# Substitutions in an antibody Fv against HPr

The target was the phosphocarrier protein HPr from Eubacteriales: MTIERQVKLEKLTQVCDFVNLASKYSCDVKVKSNDHVVDGKSILGILTLSLWKPVTVSASGEDAEEFVAQLEPFRPQ

The starting Fv, with heavy (HC) and light (LC) chains each numbered sequentially: VH: EVQLQESGPGLVKPSQSLSLTCTVTGYSISDFDFWNWLRQLPGNKLEWMGYIISDGYTRYNPSLKRRISITRDTSKNQFFLQLNSVTTEDTATYYCARYVVRGRDLPVYWGQGTSVTVSS VL: DIQMTQTTSSLSASLGDRVTISCRASQDISKYLNWYQQKPDGTVKLLIYYASNLYSGVPSRFSGSGSGTDYSLTISNLDQDDIATYFCQQTFSEPLTFGGGTKLEIK

In silico complex, binder last:
């Protein structure tokens, strides 16, 4: 099952914190903006997205619910 | 224009540490970019080793299993590679590289490369 | 880790020929793929980024294409200066990984 959430990743520190968090989980994490999808465990990949607006995080795997539960610090306004 | 130049010893003994310097001219490493180390092993095997970014944040290839450290000195406009506990399998040509992220544009600028032999 | 495969390790062609070098990713990399040229002296330069975008100053006889897992570099009107080894690299996922290279020789 895939779980999706909107997150705000406007600053480099937010991107770094997000990647560090995602890297602690075994689930597959992807981040998308418009029609582009990148690995959510890659800082370089995420920074290629348009980050001026909220982006979609999708997580799938056994610990996906645990991962998504930690996304409150990245919640859009 | 922007140039990257690797420097360091060309010969290192097994079990010692490999230390390399990348000197950057024409651009400040304190600006936002990804400052990478790469190496080319025998058989045309290119390997990404890791990078450091403007906030000092680092990411490393898991294959190097915490033997690697990348640091910088912004006052000298240099960044550094340290690879601990080397073996003959670390014999390679080492490159530093600047990865620039401008939206989907990912310009990559390579240094000239420096050969390192690990041998007793 | 995403494995990048260049099945052709060596290629020989004549001046003026058109050649295509293939690169396959072990999973979808969403066009986050670069092509590099390594000259015999070890100098490496970017040719193509984001699968198909020609980097500034690179001759227009180089072109890239592909999506998903399958990508290619095409070199038209081969020139003596094109003697080099060509590598693909995915920038979708860390660790960033390279293909094994394709050495181009002009006969």
């Amino acid at each position: 099952m895939t779980i999706e959430r909107q997150v705000k990743l406007e600053k480099l520190t937010q991107v770094c914190d997000f990647v560090n968090l995602a890297s602690k989980y075994s689930c597959d994490v992807k981040v998308k903006s418009n029609d582009h999808v990148v690995d959510g465990k890659s800082i370089l990949g995420i920074l290629t997205l348009s980050l001026w607006k909220p982006v979609t995080v999708s997580a799938s795997g056994e610990d996906a619910e645990e991962f998504v539960a930690q996304l409150e610090p990245f919640r859009p306004q | 224009e922007v140039q990257l130049q690797e420097s360091g010893p060309g010969l290192v003994k097994p079990s010692q540490s490999l230390s390399l310097t990348c000197t950057v001219t024409g651009y400040s490493i304190s600006d936002f970019d990804f400052w990478n180390w790469l190496r080319q092993l025998p058989g045309n095997k290119l390997e990404w080793m890791g990078y450091i970014i403007s906030d000092g944040y680092t990411r490393y290839n898991p294959s190097l299993k915490r033997r690697i450290s990348i640091t910088r000195d912004t006052s000298k406009n240099q960044f550094f590679l340290q690879l601990n506990s080397v073996t003959t399998e670390d014999t390679a040509t080492y490159y530093c590289a600047r990865y620039v992220v401008r939206g989907r544009d990912l310009p990559v600028y390579w240094g000239q490369g420096t050969s390192v032999t690990v041998s007793s | 880790d995403i494995q990048m495969t260049q099945t052709t390790s060596s290629l020989s062609a004549s001046l003026g020929d058109r050649v295509t070098i293939s690169c396959r990713a072990s999973q979808d990399i969403s066009k986050y793929l670069n092509w590099y040229q390594q000259k015999p002296d070890g100098t490496v330069k970017l040719l193509i980024y984001y699968a198909s975008n020609l980097y500034s100053g690179v001759p227009s006889r180089f072109s890239g294409s592909g999506s998903g897992t399958d990508y290619s570099l095409t070199i038209s009107n081969l020139d003596q200066d094109d003697i080099a080894t060509y590598f693909c690299q995915q920038t979708f996922s860390e660790p960033l990984t390279f293909g094994g290279g394709t050495k181009l020789e002009i006969k």

Every structure and every effect on binding here was a computer prediction, not a measurement.

## F to D at HC position 34

F to D at HC position 34: a far worse binder, by prediction. In the parent, our best design at any given point, this CDR-H1 phenylalanine lay against target I43, L44 and L47. With aspartate, the antibody could not be placed reliably, probably because a polar group suited that greasy helix poorly.

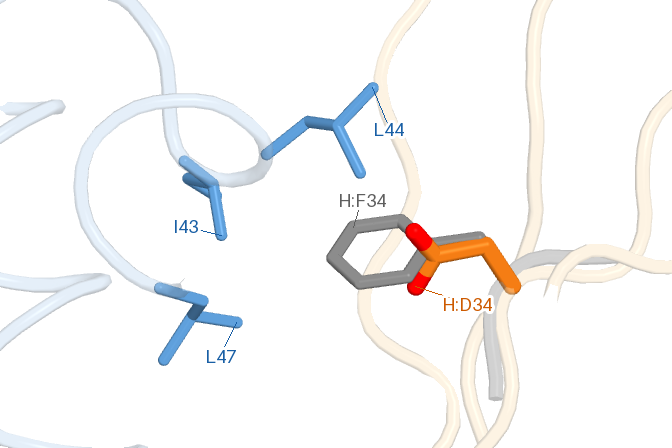
F (gray) to D (orange) at HC position 34, overlaid on the parent's pose, with target I43, L44 and L47 (blue). Throughout, dashed lines are the polar contacts of just the one model drawn; a bond that most other predictions lack is treated as absent in the text.

## Y to E at HC position 51

As a variant of the parent, Y to E at HC position 51 was a much weaker predicted binder. The CDR-H2 tyrosine only grazed target I43 and L44, yet glutamate left no dependable binding mode. Even the edge of this hydrophobic patch seemed to resist a charge.

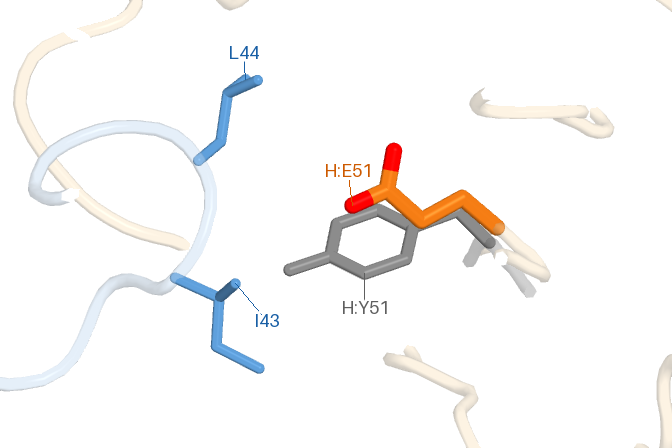
Y to E at HC position 51, overlaid on the parent's pose, with target I43 and L44.

## F to Y at LC position 92

For F to Y at LC position 92, the computed verdict was favorable. The CDR-L3 ring still rested on target V38 and D39, and its new hydroxyl hydrogen-bonded to target K30. Adding a polar contact without giving up packing plausibly explained the gain, and this variant became the parent.

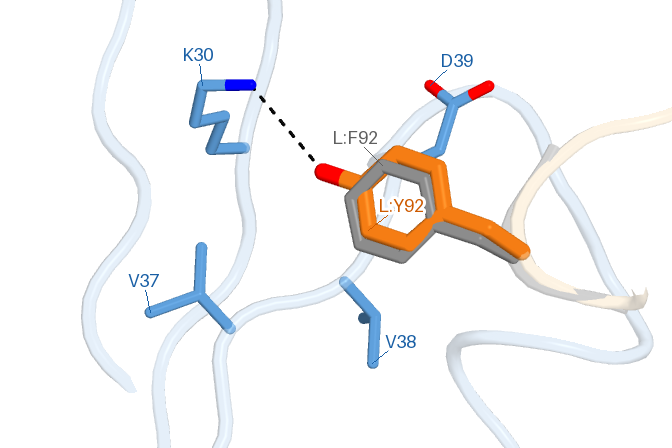
F to Y at LC position 92, with target K30, V37, V38 and D39.

## R to G at HC position 104

R to G at HC position 104, compared with the parent, was predicted to reduce affinity. The CDR-H3 arginine had packed against target H36 and hydrogen-bonded to it; glycine instead made a backbone-to-backbone bond with target T48. HC Y51 gained packing on target L44, while HC V101 lost its contact with T48. Leaving H36 without its partner may have outweighed the gains.

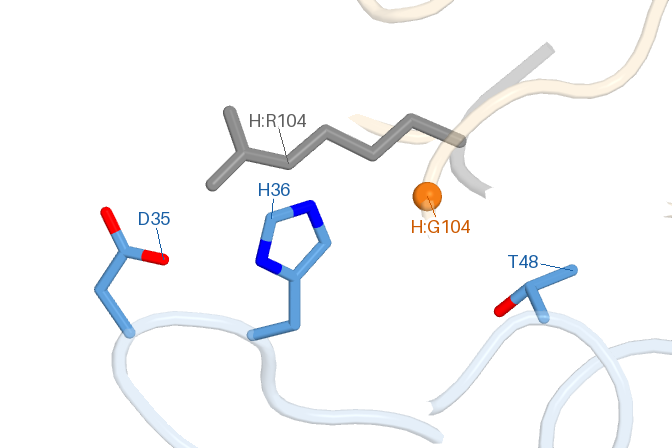
R to G at HC position 104, with target D35, H36 and T48.

## Y to D at HC position 57, E to V at LC position 94

Y to D at HC position 57 with E to V at LC position 94: a far worse modelled binder. The tyrosine had covered target C16, while the glutamate had touched target S42 and hydrogen-bonded to the L44 backbone. No convincing complex emerged, and either loss could have been responsible.

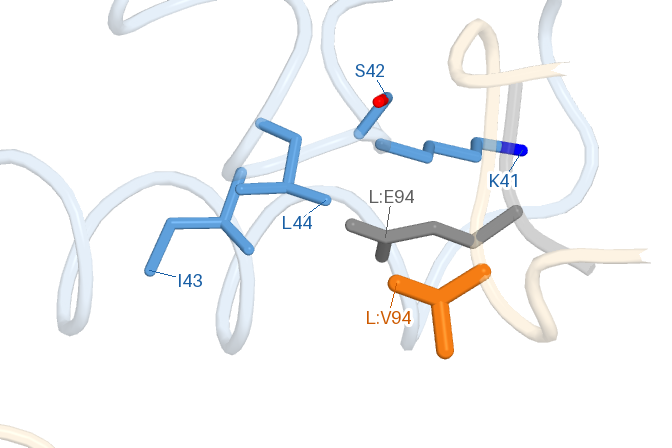
E to V at LC position 94, with target K41, S42, I43 and L44.

## I to F at HC position 53

As a variant of the parent, I to F at HC position 53 was expected to bind much more weakly. The CDR-H2 isoleucine had sat against target L12, and phenylalanine left the docking uncertain. Both were hydrophobic, so the likelier problem was the ring's size or shape.

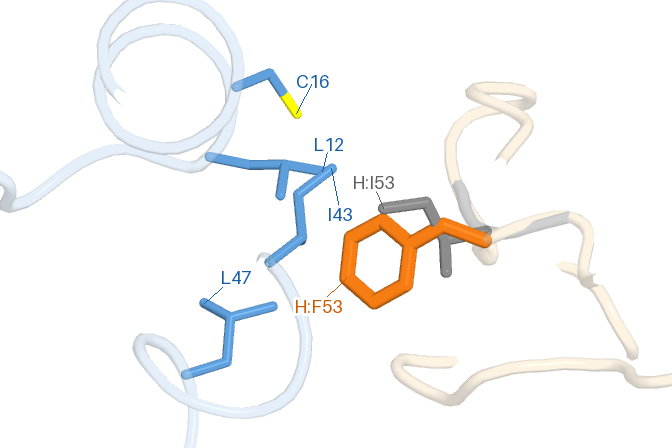
I to F at HC position 53, overlaid on the parent's pose, with target L12, C16, I43 and L47.

## D to S at HC position 31

For D to S at HC position 31, the predicted verdict was unfavorable. Neither residue made lasting contact with the target from this CDR-H1 position, so the contacts did not explain the decline.

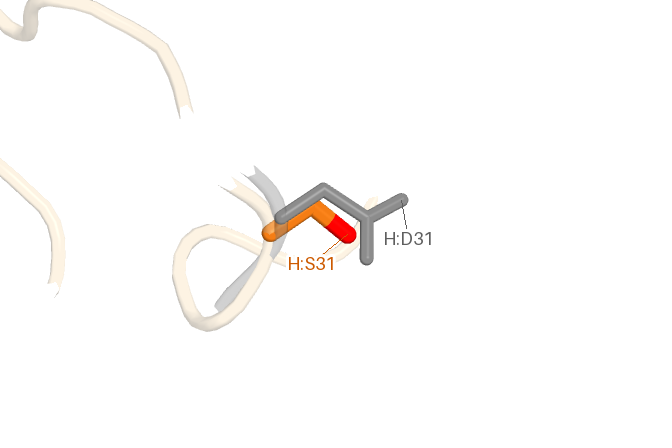
D to S at HC position 31, with no target residue near enough to draw.

## Y to R at LC position 92

Y to R at LC position 92, compared with the parent, was predicted to reduce affinity sharply. Tyrosine had bonded to target K30 and lain over V38 and D39; arginine gave no trustworthy pose. Losing the ring and bringing a positive charge near that lysine may both have hurt.

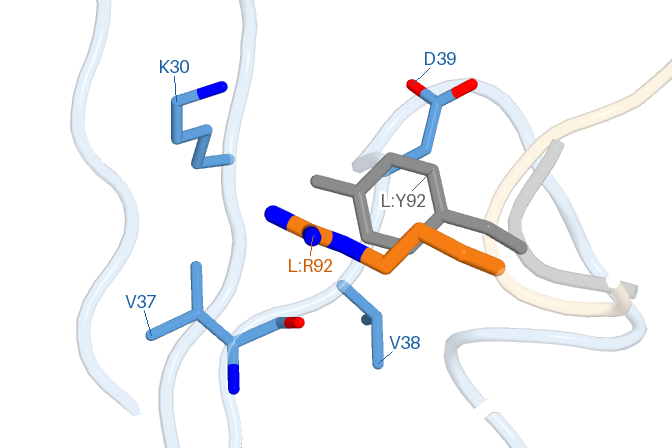
Y to R at LC position 92, with target K30, V37, V38 and D39.

## Y to F at HC position 57, S to Y at LC position 30

Y to F at HC position 57 with S to Y at LC position 30: essentially no change in predicted binding. HC F57 kept target C16 and added T13. LC Y30 packed against target K30 and V37, where serine had only brushed V37. More contact brought no clear benefit, and the parent stayed.

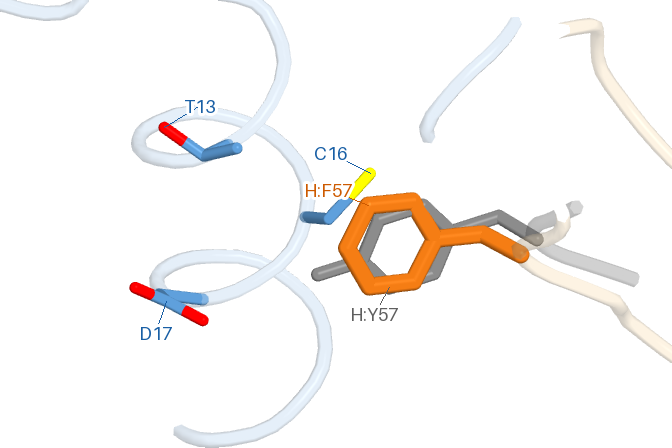
Y to F at HC position 57, with target T13, C16 and D17.

## E to L at LC position 94

As a variant of the parent, E to L at LC position 94 was a far weaker computed binder. The CDR-L3 glutamate had lain against target S42 and accepted a hydrogen bond from the L44 backbone. Leucine's side chain could not make that bond, which may be why no reliable complex formed.

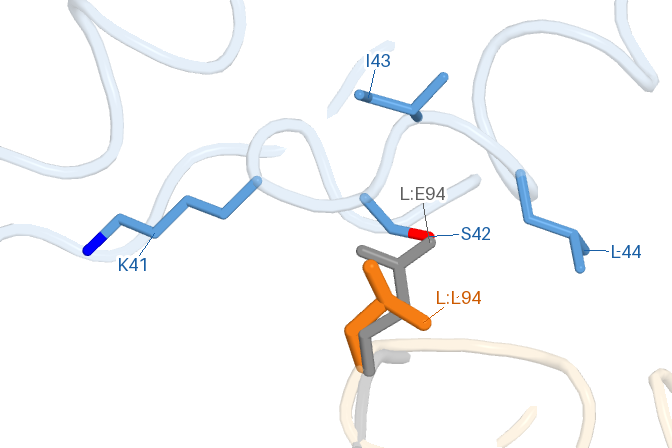
E to L at LC position 94, overlaid on the parent's pose, with target K41, S42, I43 and L44.

## S to D at LC position 93

For S to D at LC position 93, the modelled verdict was strongly unfavorable. Serine had nestled against target D39 and hydrogen-bonded to it, whereas aspartate left the pose unresolved. The site probably preferred a small hydroxyl, and two neighboring carboxylates would also tend to repel.

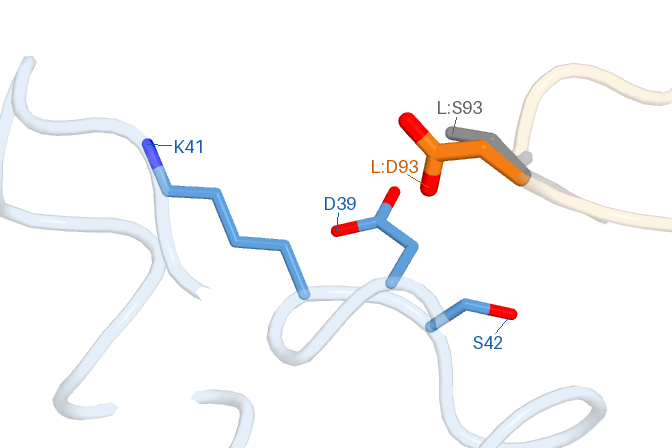
S to D at LC position 93, overlaid on the parent's pose, with target D39, K41 and S42.

## R to G at HC position 104, Y to N at LC position 32

R to G at HC position 104 with Y to N at LC position 32 was predicted to enhance affinity over the parent. LC Y32 had packed against target V38 and T48 and bonded to T48. Asparagine instead hydrogen-bonded to target H36 and the V37 backbone. HC G104 merely skimmed target T48, and HC Y51 gained packing on target L44.

Glycine alone had hurt this same parent, so asparagine made the difference, perhaps by taking over the arginine's bond to H36. Whether it would have helped without glycine went untested. Both substitutions were carried forward.

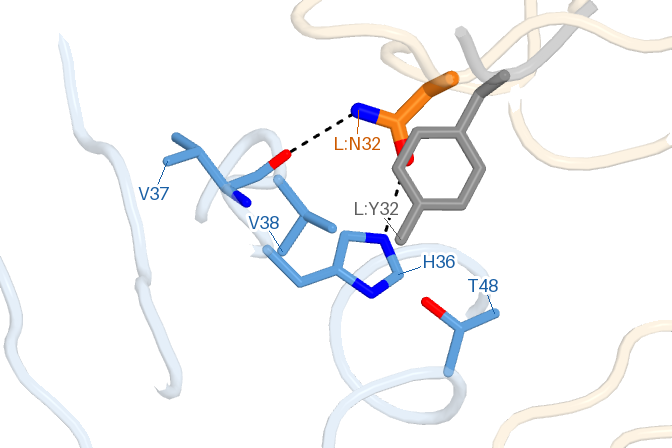
Y to N at LC position 32, with target H36, V37, V38 and T48.

## G to E at HC position 104, L to Y at LC position 96

G to E at HC position 104 with L to Y at LC position 96: a much worse predicted binder. Glutamate, like glycine, hardly reached target T48. Tyrosine kept leucine's contact with target L44 and added a hydrogen bond to S42. But LC E94 lost its own bond to S42, LC N32 its bond to target H36, and HC Y51 its packing on L44. The pair apparently disrupted more than it added.

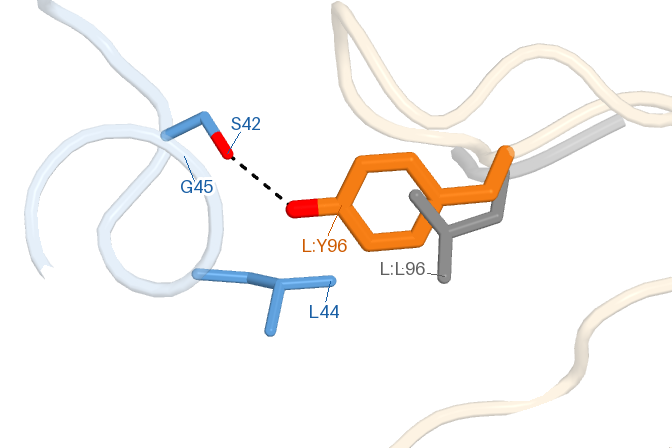
L to Y at LC position 96, with target S42, L44 and G45.

## V to A at HC position 108

As a variant of the parent, V to A at HC position 108 was a weaker modelled binder. Neither residue consistently touched the target, although HC L106 gained contact with target L44. CDR-H3 may have shifted, but the contacts left the loss unexplained.

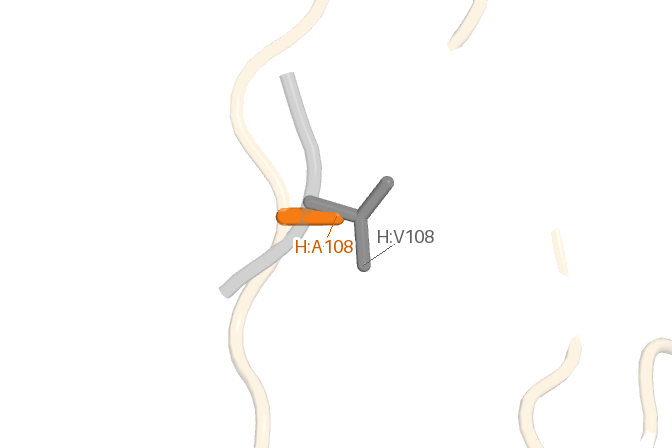
V to A at HC position 108, with no target residue close enough to show.

## R to I at HC position 59, Y to A at LC position 50

For R to I at HC position 59 with Y to A at LC position 50, the computed verdict was roughly neutral. Isoleucine gave up arginine's bond to the target K41 backbone and most of its contact with I43, while alanine lost tyrosine's packing on target H36. HC F34 also slipped off I43. In possible compensation, HC Y57 reached target L12 and HC G104 made a backbone bond with target T48. The parent was kept.

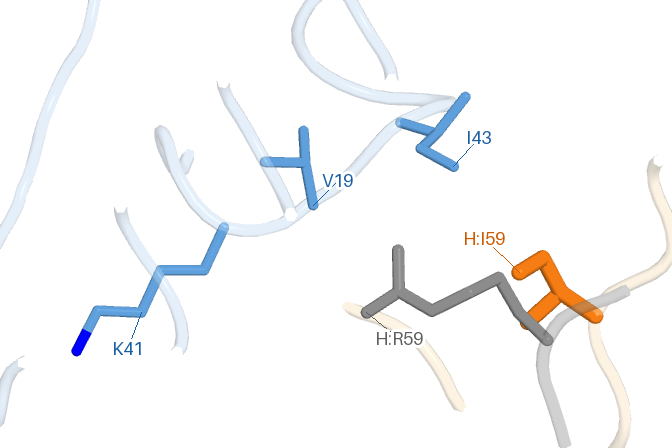
R to I at HC position 59, with target V19, K41 and I43.

## F to Y at HC position 34

F to Y at HC position 34, compared with the parent, was predicted to reduce affinity greatly. One added hydroxyl on the ring facing target I43, L44 and L47 left no credible pose. As with aspartate, this nonpolar patch seemed intolerant of a polar group, and space may also have been tight.

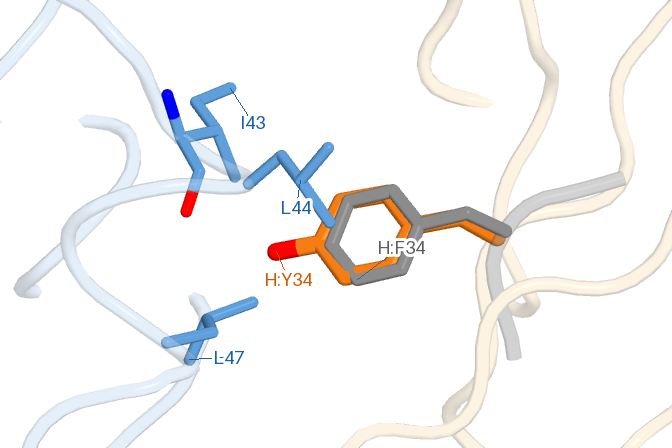
F to Y at HC position 34, overlaid on the parent's pose, with target I43, L44 and L47.

## S to Q at LC position 93

S to Q at LC position 93: a far worse binder, as computed. Glutamine retained serine's packing and hydrogen bond with target D39, and HC G104 gained a backbone bond to target T48. The contacts did not account for the drop, though the longer side chain may have fitted poorly.

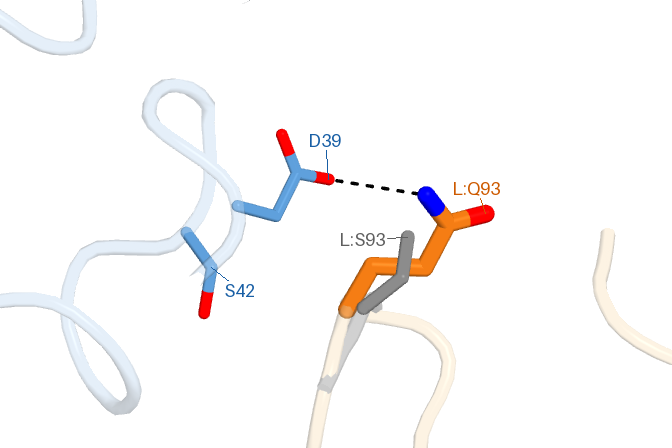
S to Q at LC position 93, with target D39 and S42.

## D to E at HC position 55

As a variant of the parent, D to E at HC position 55 was a stronger predicted binder. The CDR-H2 aspartate had rested on target L12. Glutamate made no persistent contact, and HC Y57 packed against L12 instead. An aromatic ring plausibly suited that leucine better than a carboxylate had, and the substitution was kept.

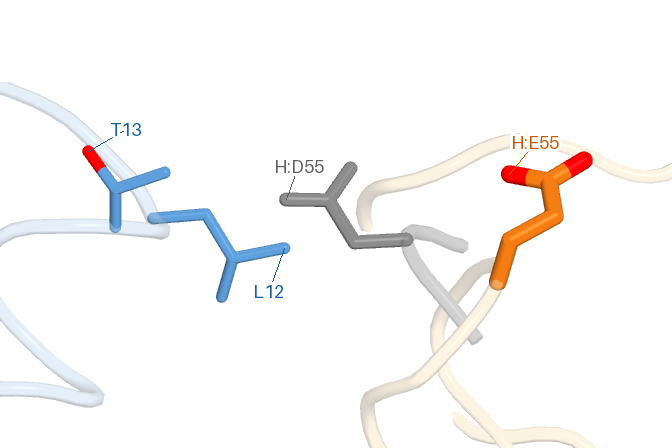
D to E at HC position 55, with target L12 and T13.

## The resulting design and what the predictions favored

The best design overall was: VH: EVQLQESGPGLVKPSQSLSLTCTVTGYSISDFDFWNWLRQLPGNKLEWMGYIISEGYTRYNPSLKRRISITRDTSKNQFFLQLNSVTTEDTATYYCARYVVRGGDLPVYWGQGTSVTVSS VL: DIQMTQTTSSLSASLGDRVTISCRASQDISKNLNWYQQKPDGTVKLLIYYASNLYSGVPSRFSGSGSGTDYSLTISNLDQDDIATYFCQQTYSEPLTFGGGTKLEIK

It carried D to E at HC position 55, R to G at HC position 104, Y to N at LC position 32 and F to Y at LC position 92, and was predicted to bind far better than the starting Fv.

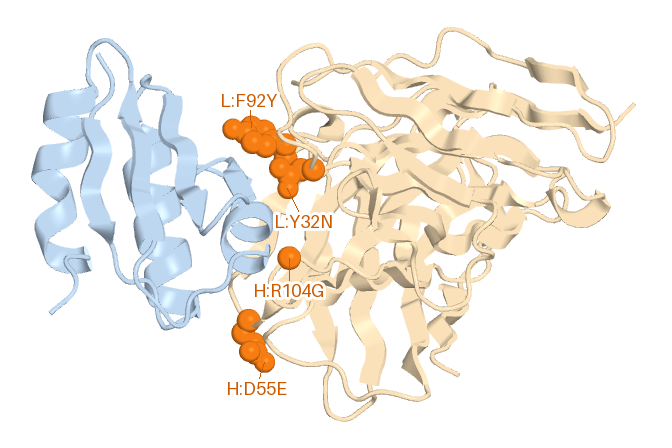
The final complex, with the target pale blue, the binder pale orange and the substituted side chains as orange spheres.

On the target's helices, the predictions favored closely fitted hydrophobic groups: HC F34 on I43, L44 and L47, HC I53 on L12, HC Y57 on L12 and C16, HC V101 on L47 and T48, and LC L96 on L44. Nearby, glutamate was preferred to aspartate at HC position 55.

Along the target's strands and loops, they favored well-placed hydrogen bonds: LC N32, paired with HC G104, to H36 and the V37 backbone; the small LC S93 to D39; and LC E94 to S42 and the adjoining L44 backbone. LC position 92 did best with tyrosine over target V38 and D39, although its bond to K30 was absent from the final model.

They disfavored polar groups at HC position 34, an acid at HC position 51, a bulky ring at HC position 53, arginine at LC position 92, larger residues at LC position 93 and a hydrophobic one at LC position 94. Even HC D31 and HC V108, which made no steady contact with the target, fared better than their replacements.